Reshaping a nanobody interface on guanylate kinase

A loop glutamate, held by both a lysine and a tyrosine of the starting nanobody, stood out in this site on guanylate kinase, the enzyme that phosphorylates GMP. All structures here were modeled, so every effect on binding is a prediction rather than a measurement.

The eukaryotic target had this sequence: MPVISKYDTKDYPPLILCGPSGVGKSSLIKRMMEDFPNSFGFSVSHTTRAPRGQEVNGVEYYFVTREEMEKDIAEGKFIEHAIVHNNIYGTSFESVMKVVENKKICILDIDVQGVQQVMKSGMKAEYVLIKPPSFEELERRLRGRGTDSEESIQVRLRNCKYELEMGEKLNIPHVIVNDNFDKAYEELRRIILPIIQHQNV

The starting binder had this one: QVQLVESGGGLVQAGGTLKLSCAASGSTYDLNRWAWYRQAPGKQRELVASIRFGADINYADSVKGRFTISKDNAENTLYLRMNSLKPEDTAVYYCKAIRNFGYEDIQYWGQGTQVTVSS

Numbering runs sequentially along each chain, without an antibody scheme. Every step mutated the current lead, the best binder up to that point.

The first step made Glu104Asp and Asp105Glu in CDR3, the third binding loop. Glu104 had touched target Val84 and His85, while Asp105 had engaged target Arg49, Arg52 and Tyr61. Predicted binding rose, and both mutations were carried forward. Both acids kept those partners, and Glu105 added packing against Tyr61, suggesting that the same charges fitted better at different lengths.

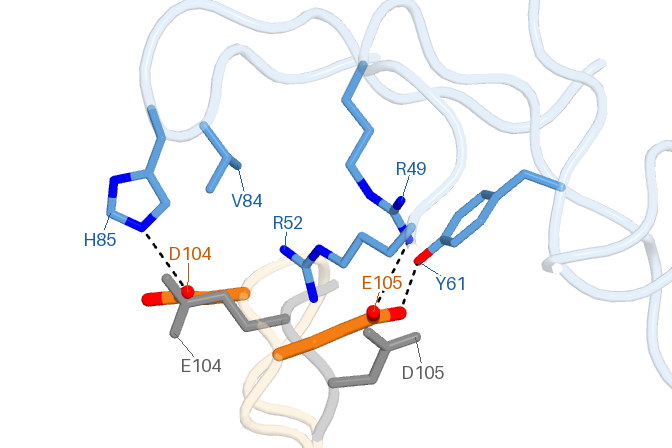
Glu104Asp and Asp105Glu, with old side chains gray, new ones orange, and target Arg49, Arg52, Tyr61, Val84 and His85 blue. The close-ups each come from a single predicted structure, whose polar contacts are dashed; the text follows the consensus of the predictions, so the two can differ.

Gly26Ser changed a CDR1 glycine that grazed target Arg145. Relative to the current lead, it was predicted to bind worse and was dropped. The serine found no steady partner, so it may have cost flexibility for nothing in return.

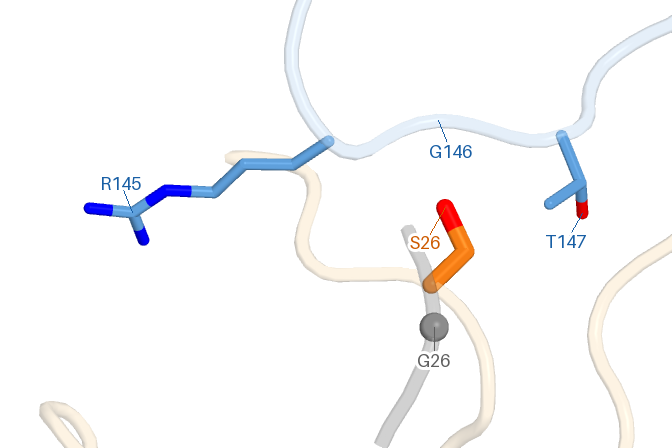
Gly26Ser near target Arg145, Gly146 and Thr147.

Asp104Met replaced the acid that rested on target Val84 and hydrogen-bonded to His85. The current lead was expected to remain by far the better binder. Methionine only brushed those residues, probably because it could not supply the hydrogen bond that both acids had made.

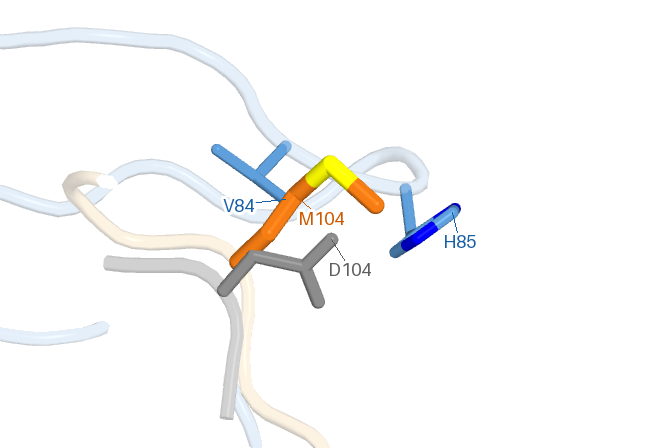
Asp104Met beside target Val84 and His85.

Phe101Gln and Gln107Glu came together in CDR3. Phe101 had leaned on target Ser21, and Gln107 had skimmed target Arg52 and Glu55. The variant's affinity was estimated to be higher, making it the current lead. Gln101 hydrogen-bonded to the target backbone at Gly19 and Ser21, and Glu107 formed a salt bridge with target Arg52. Either polar pairing could explain the gain.

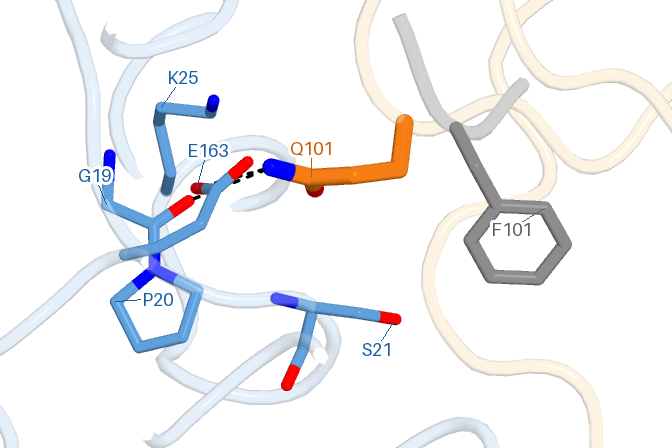
Phe101Gln among target Gly19, Pro20, Ser21, Lys25 and Glu163.

Gly102Leu added a side chain where CDR3 passed lightly over target Asp109. Modeled binding dropped sharply, so glycine stayed. Leucine scarcely reached target Val84 and Asp111, the nanobody shifted, and several CDR1 contacts broke. The loop probably needed glycine's small size or backbone freedom.

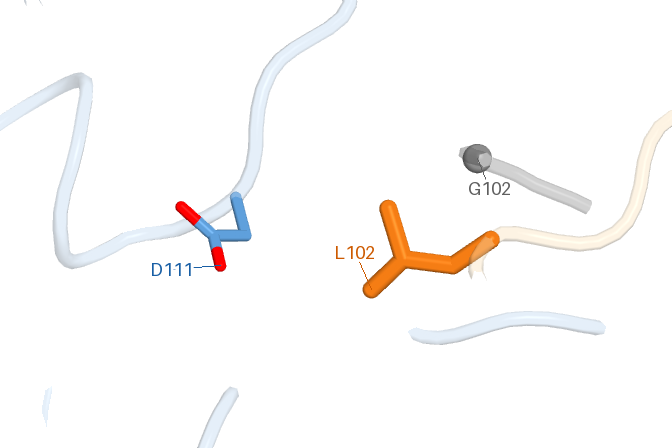
Gly102Leu near target Asp111, with the old binder laid onto the new pose.

Asp30Tyr altered a CDR1 acid that hydrogen-bonded to target Ser21, Ser26 and the Gly22 backbone. It was predicted to bind far worse than the current lead. Tyrosine kept only the backbone bond, suggesting that a compact carboxylate better suited this cluster of hydrogen-bond donors.

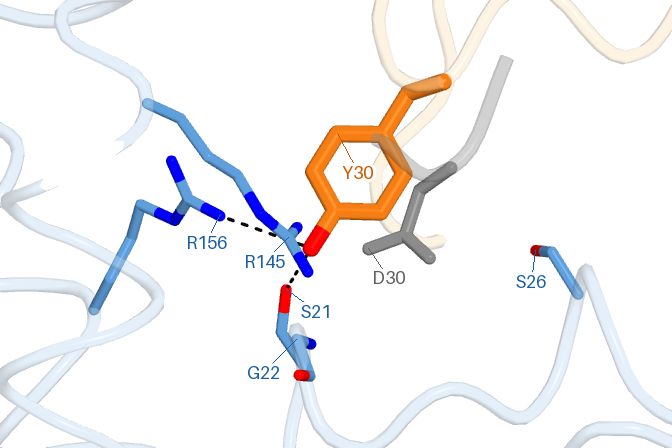
Asp30Tyr with target Ser21, Gly22, Ser26, Arg145 and Arg156.

Ile98Phe enlarged a CDR3 residue in faint contact with target Glu60. The current lead was computed to be much the better binder. Phenylalanine made no lasting target contact, and binder Asp30 lost two hydrogen bonds, so the ring may have disturbed the loops indirectly.

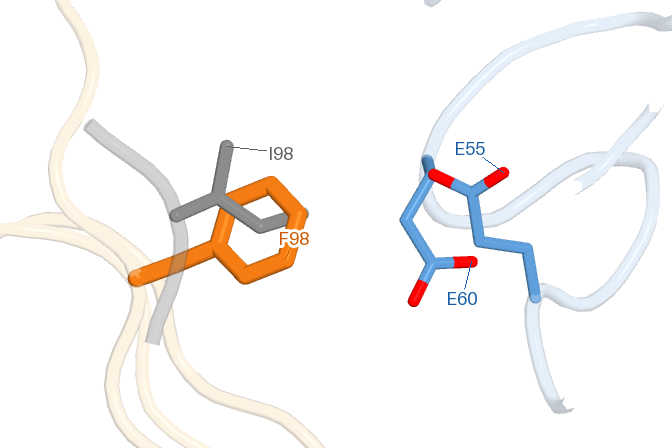
Ile98Phe near target Glu55 and Glu60.

The next step paired Asp56Ser in CDR2 with Tyr103His in CDR3. Asp56 had lain against target Phe42, while Tyr103 had hydrogen-bonded to target Glu80 and Thr91 and packed against Tyr89 and Gly90. Estimated affinity was lower than the current lead's. Ser56 let go of Phe42, and the shorter His103 kept its packing but missed Thr91. Either loss could have mattered.

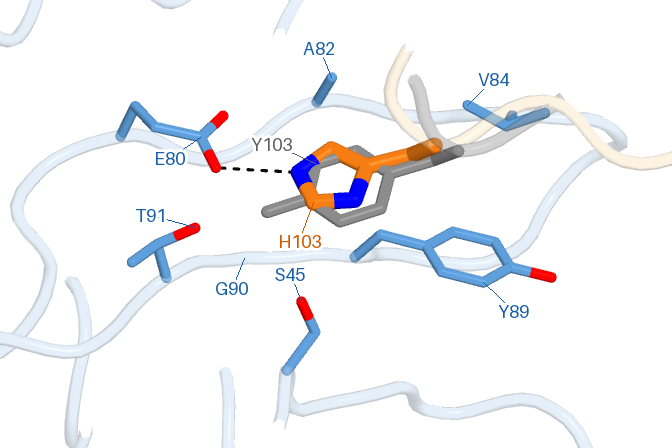
Tyr103His among target Glu80, Tyr89, Gly90 and Thr91.

Gly26Thr and Asp56Glu changed the glycine grazing target Arg145 and the acid resting on target Phe42. Predicted binding fell steeply, and neither was kept. The direct contacts were unchanged and did not explain the fall, although binder Tyr29 and Asp30 lost interactions.

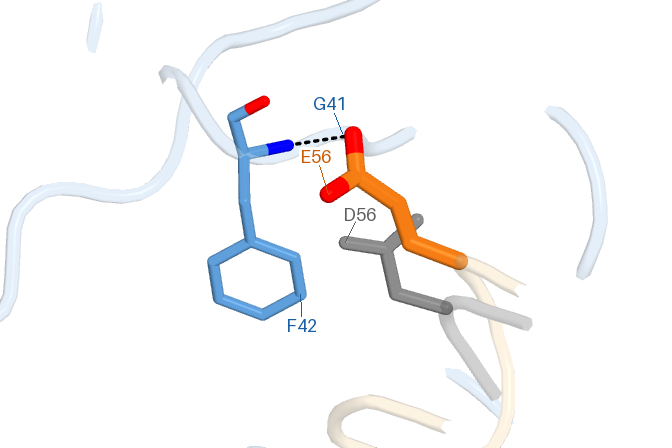
Asp56Glu beside target Gly41 and Phe42.

Lys96Arg exchanged the CDR3 residue salt-bridged to target Glu60. The variant was predicted to bind better and became the current lead. Arginine preserved the bridge, while binder Gln1 gained a contact with target Thr147 and binder Tyr103 one with target Val84. Its longer reach and broader charged group may have let the nanobody settle more favorably.

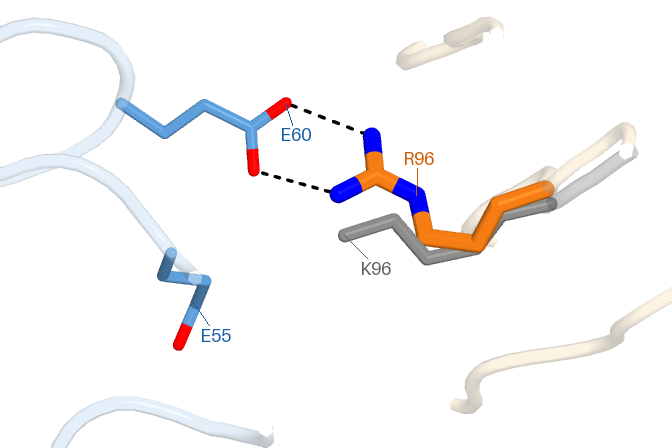
Lys96Arg with target Glu55 and Glu60.

Ala55Ser was combined with Gly102Leu. Ala55, in CDR2, had sat against target Met33, and Gly102 had brushed target Asp109. The current lead was expected to stay far ahead. Ser55 hydrogen-bonded to the Met33 backbone, but Leu102 found no steady partner and the nanobody shifted again. Its earlier result alone made leucine the likelier cause.

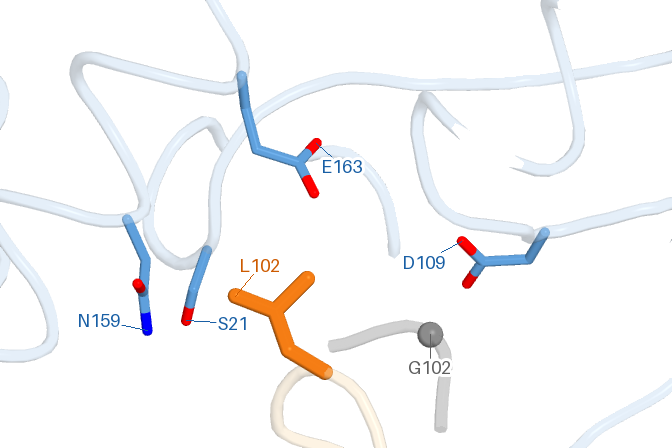
Gly102Leu with target Ser21, Asp109, Asn159 and Glu163.

Arg52Val shortened the binder's own Arg52, a CDR2 residue that lay on target Phe42 and hydrogen-bonded to the Ser43 backbone. Affinity was estimated to be far below the current lead's. Valine lost both contacts, presumably lacking the reach and a side-chain donor.

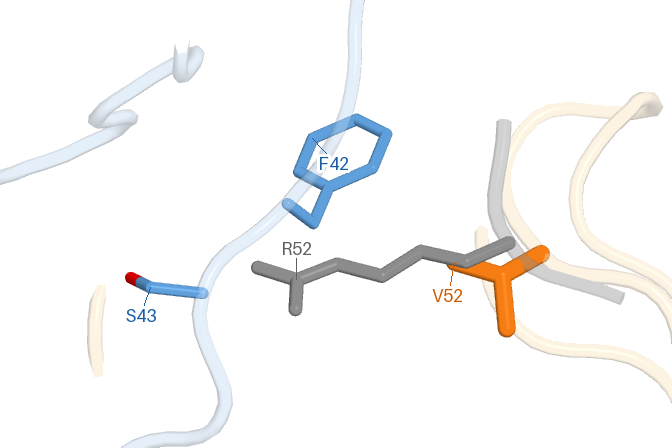
Binder Arg52Val beside target Phe42 and Ser43.

Arg33Gly removed a CDR1 side chain that pressed against target Tyr61. Computed binding dropped greatly, so arginine stayed. Glycine held no target contact, and binder Arg52 and Gln101 lost bonds to the target backbone, suggesting that Arg33 also braced neighboring loops.

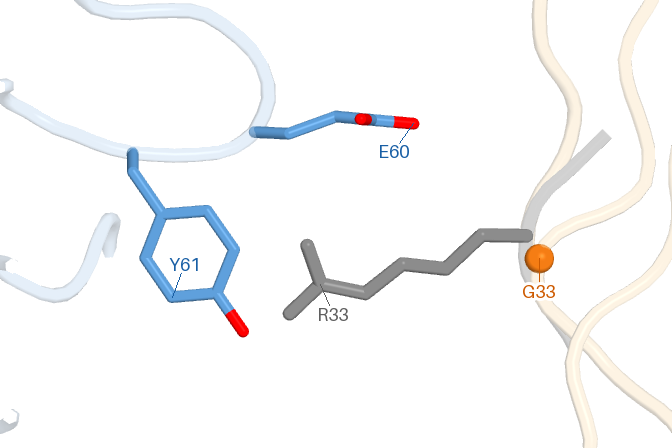
Arg33Gly near target Glu60 and Tyr61.

Arg33Trp and Arg99Trp replaced that same arginine on target Tyr61 and a CDR3 arginine near the like charge of target Arg156. The pair was predicted to bind worse than the current lead. Trp33 packed against target Val59 and Glu60, and Trp99 grazed target Ser21. Any relief from repulsion was apparently outweighed, perhaps by hydrogen bonds lost at binder Gln1 and Arg52.

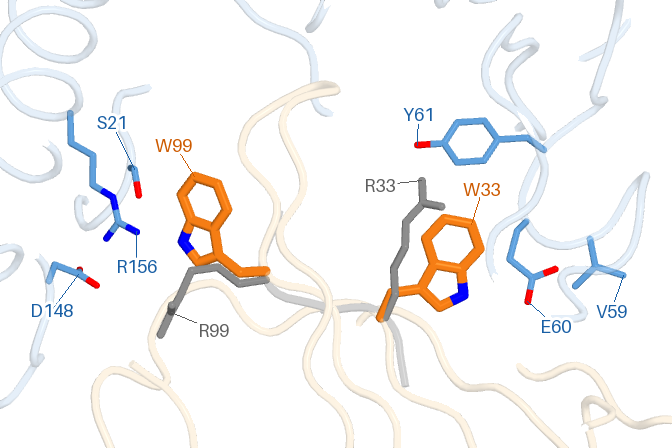
Arg33Trp and Arg99Trp with target Ser21, Val59, Glu60, Tyr61 and Arg156.

Asn32Gln came with Arg96Leu. Asn32, in CDR1, had hydrogen-bonded to target Ser26 and Lys30, and Arg96 had paired with target Glu60. The current lead was modeled as much the stronger binder. Gln32 traded Lys30 for target Asp109, and Leu96 made no steady contact. The missing salt bridge was a plausible cause, though it was not tested separately.

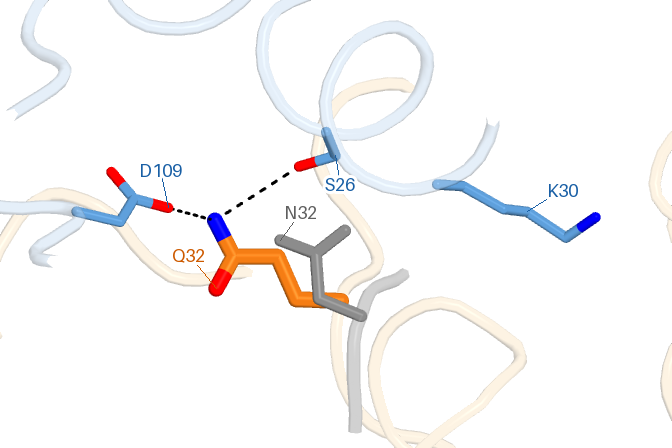
Asn32Gln among target Ser26, Lys30 and Asp109.

Asp56Glu and Tyr103Phe revisited the acid on target Phe42 and the tyrosine bonded to target Glu80 and Thr91. Estimated affinity was far lower than the current lead's. Glu56 gained a bond to the Phe42 backbone, while Phe103 kept most of its packing but lost both hydrogen bonds. The missing hydroxyl may have been responsible, but Asp56Glu had also featured in an earlier large decline.

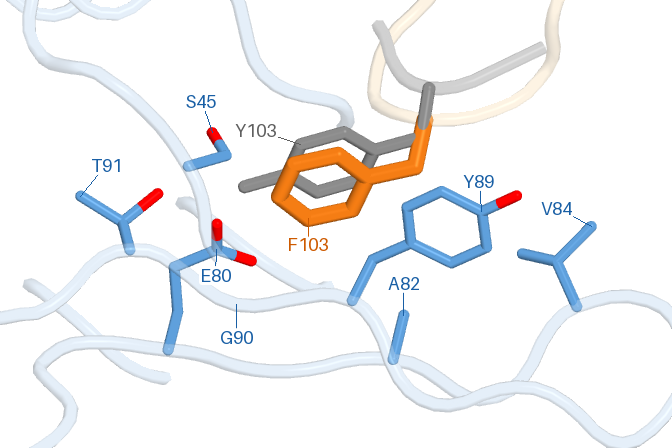
Tyr103Phe among target Glu80, Val84, Tyr89, Gly90 and Thr91.

Tyr29Glu was paired with Gln101Pro. Tyr29, in CDR1, had touched target Gly22, Leu142 and Arg156, and Gln101 had engaged target Gly19, Ser21 and Glu163. Predicted binding dropped sharply, and the pair was discarded. Glu29 turned to target Ser27, Lys30 and Arg145, while Pro101 merely skimmed target Tyr61. A new salt bridge to Arg145 apparently could not repay the lost aromatic packing and hydrogen bonds.

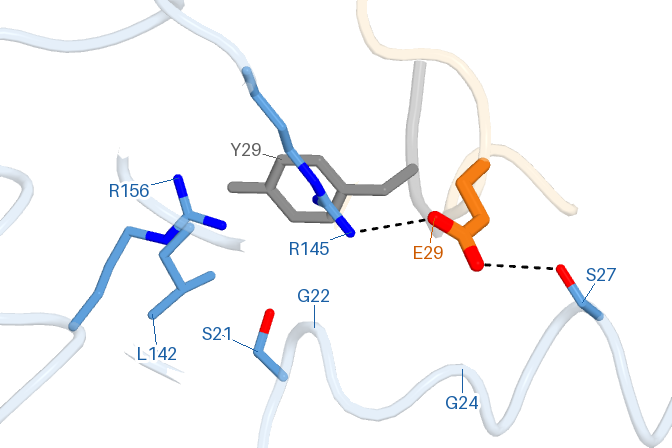
Tyr29Glu with target Gly22, Ser27, Leu142, Arg145 and Arg156.

The best design carried Lys96Arg, Phe101Gln, Glu104Asp, Asp105Glu and Gln107Glu. It was predicted to bind far better than the start, with a confidently modeled interface, although the Glu107 salt bridge no longer appeared there.

Its sequence was: QVQLVESGGGLVQAGGTLKLSCAASGSTYDLNRWAWYRQAPGKQRELVASIRFGADINYADSVKGRFTISKDNAENTLYLRMNSLKPEDTAVYYCRAIRNQGYDEIEYWGQGTQVTVSS

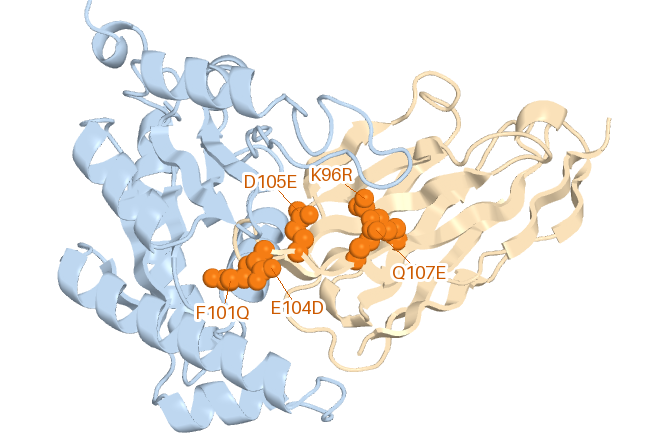
The final complex, with the target pale blue, the binder pale orange and side chains that differ from the start as orange spheres.

The predictions favored polar side chains of well-matched length. In CDR3, that meant arginine at 96 for target Glu60, aspartate at 104 for target His85, and glutamate at 105 for target Arg49, Arg52 and Tyr61. It also meant glutamine at 101 for the target's Gly19 loop and tyrosine at 103 for target Glu80 and Thr91, though positions 101, 103 and 105 were only changed in pairs. Elsewhere the models favored keeping binder Asp30 among the target's serines, binder Arg33 on target Tyr61, and binder Arg52 on target Phe42, with the binder's Tyr29 and Phe53 supplying aromatic packing. They disfavored replacing binder Gly26 or Gly102, adding bulk at 98, and trading hydrogen-bonding side chains for hydrophobic ones.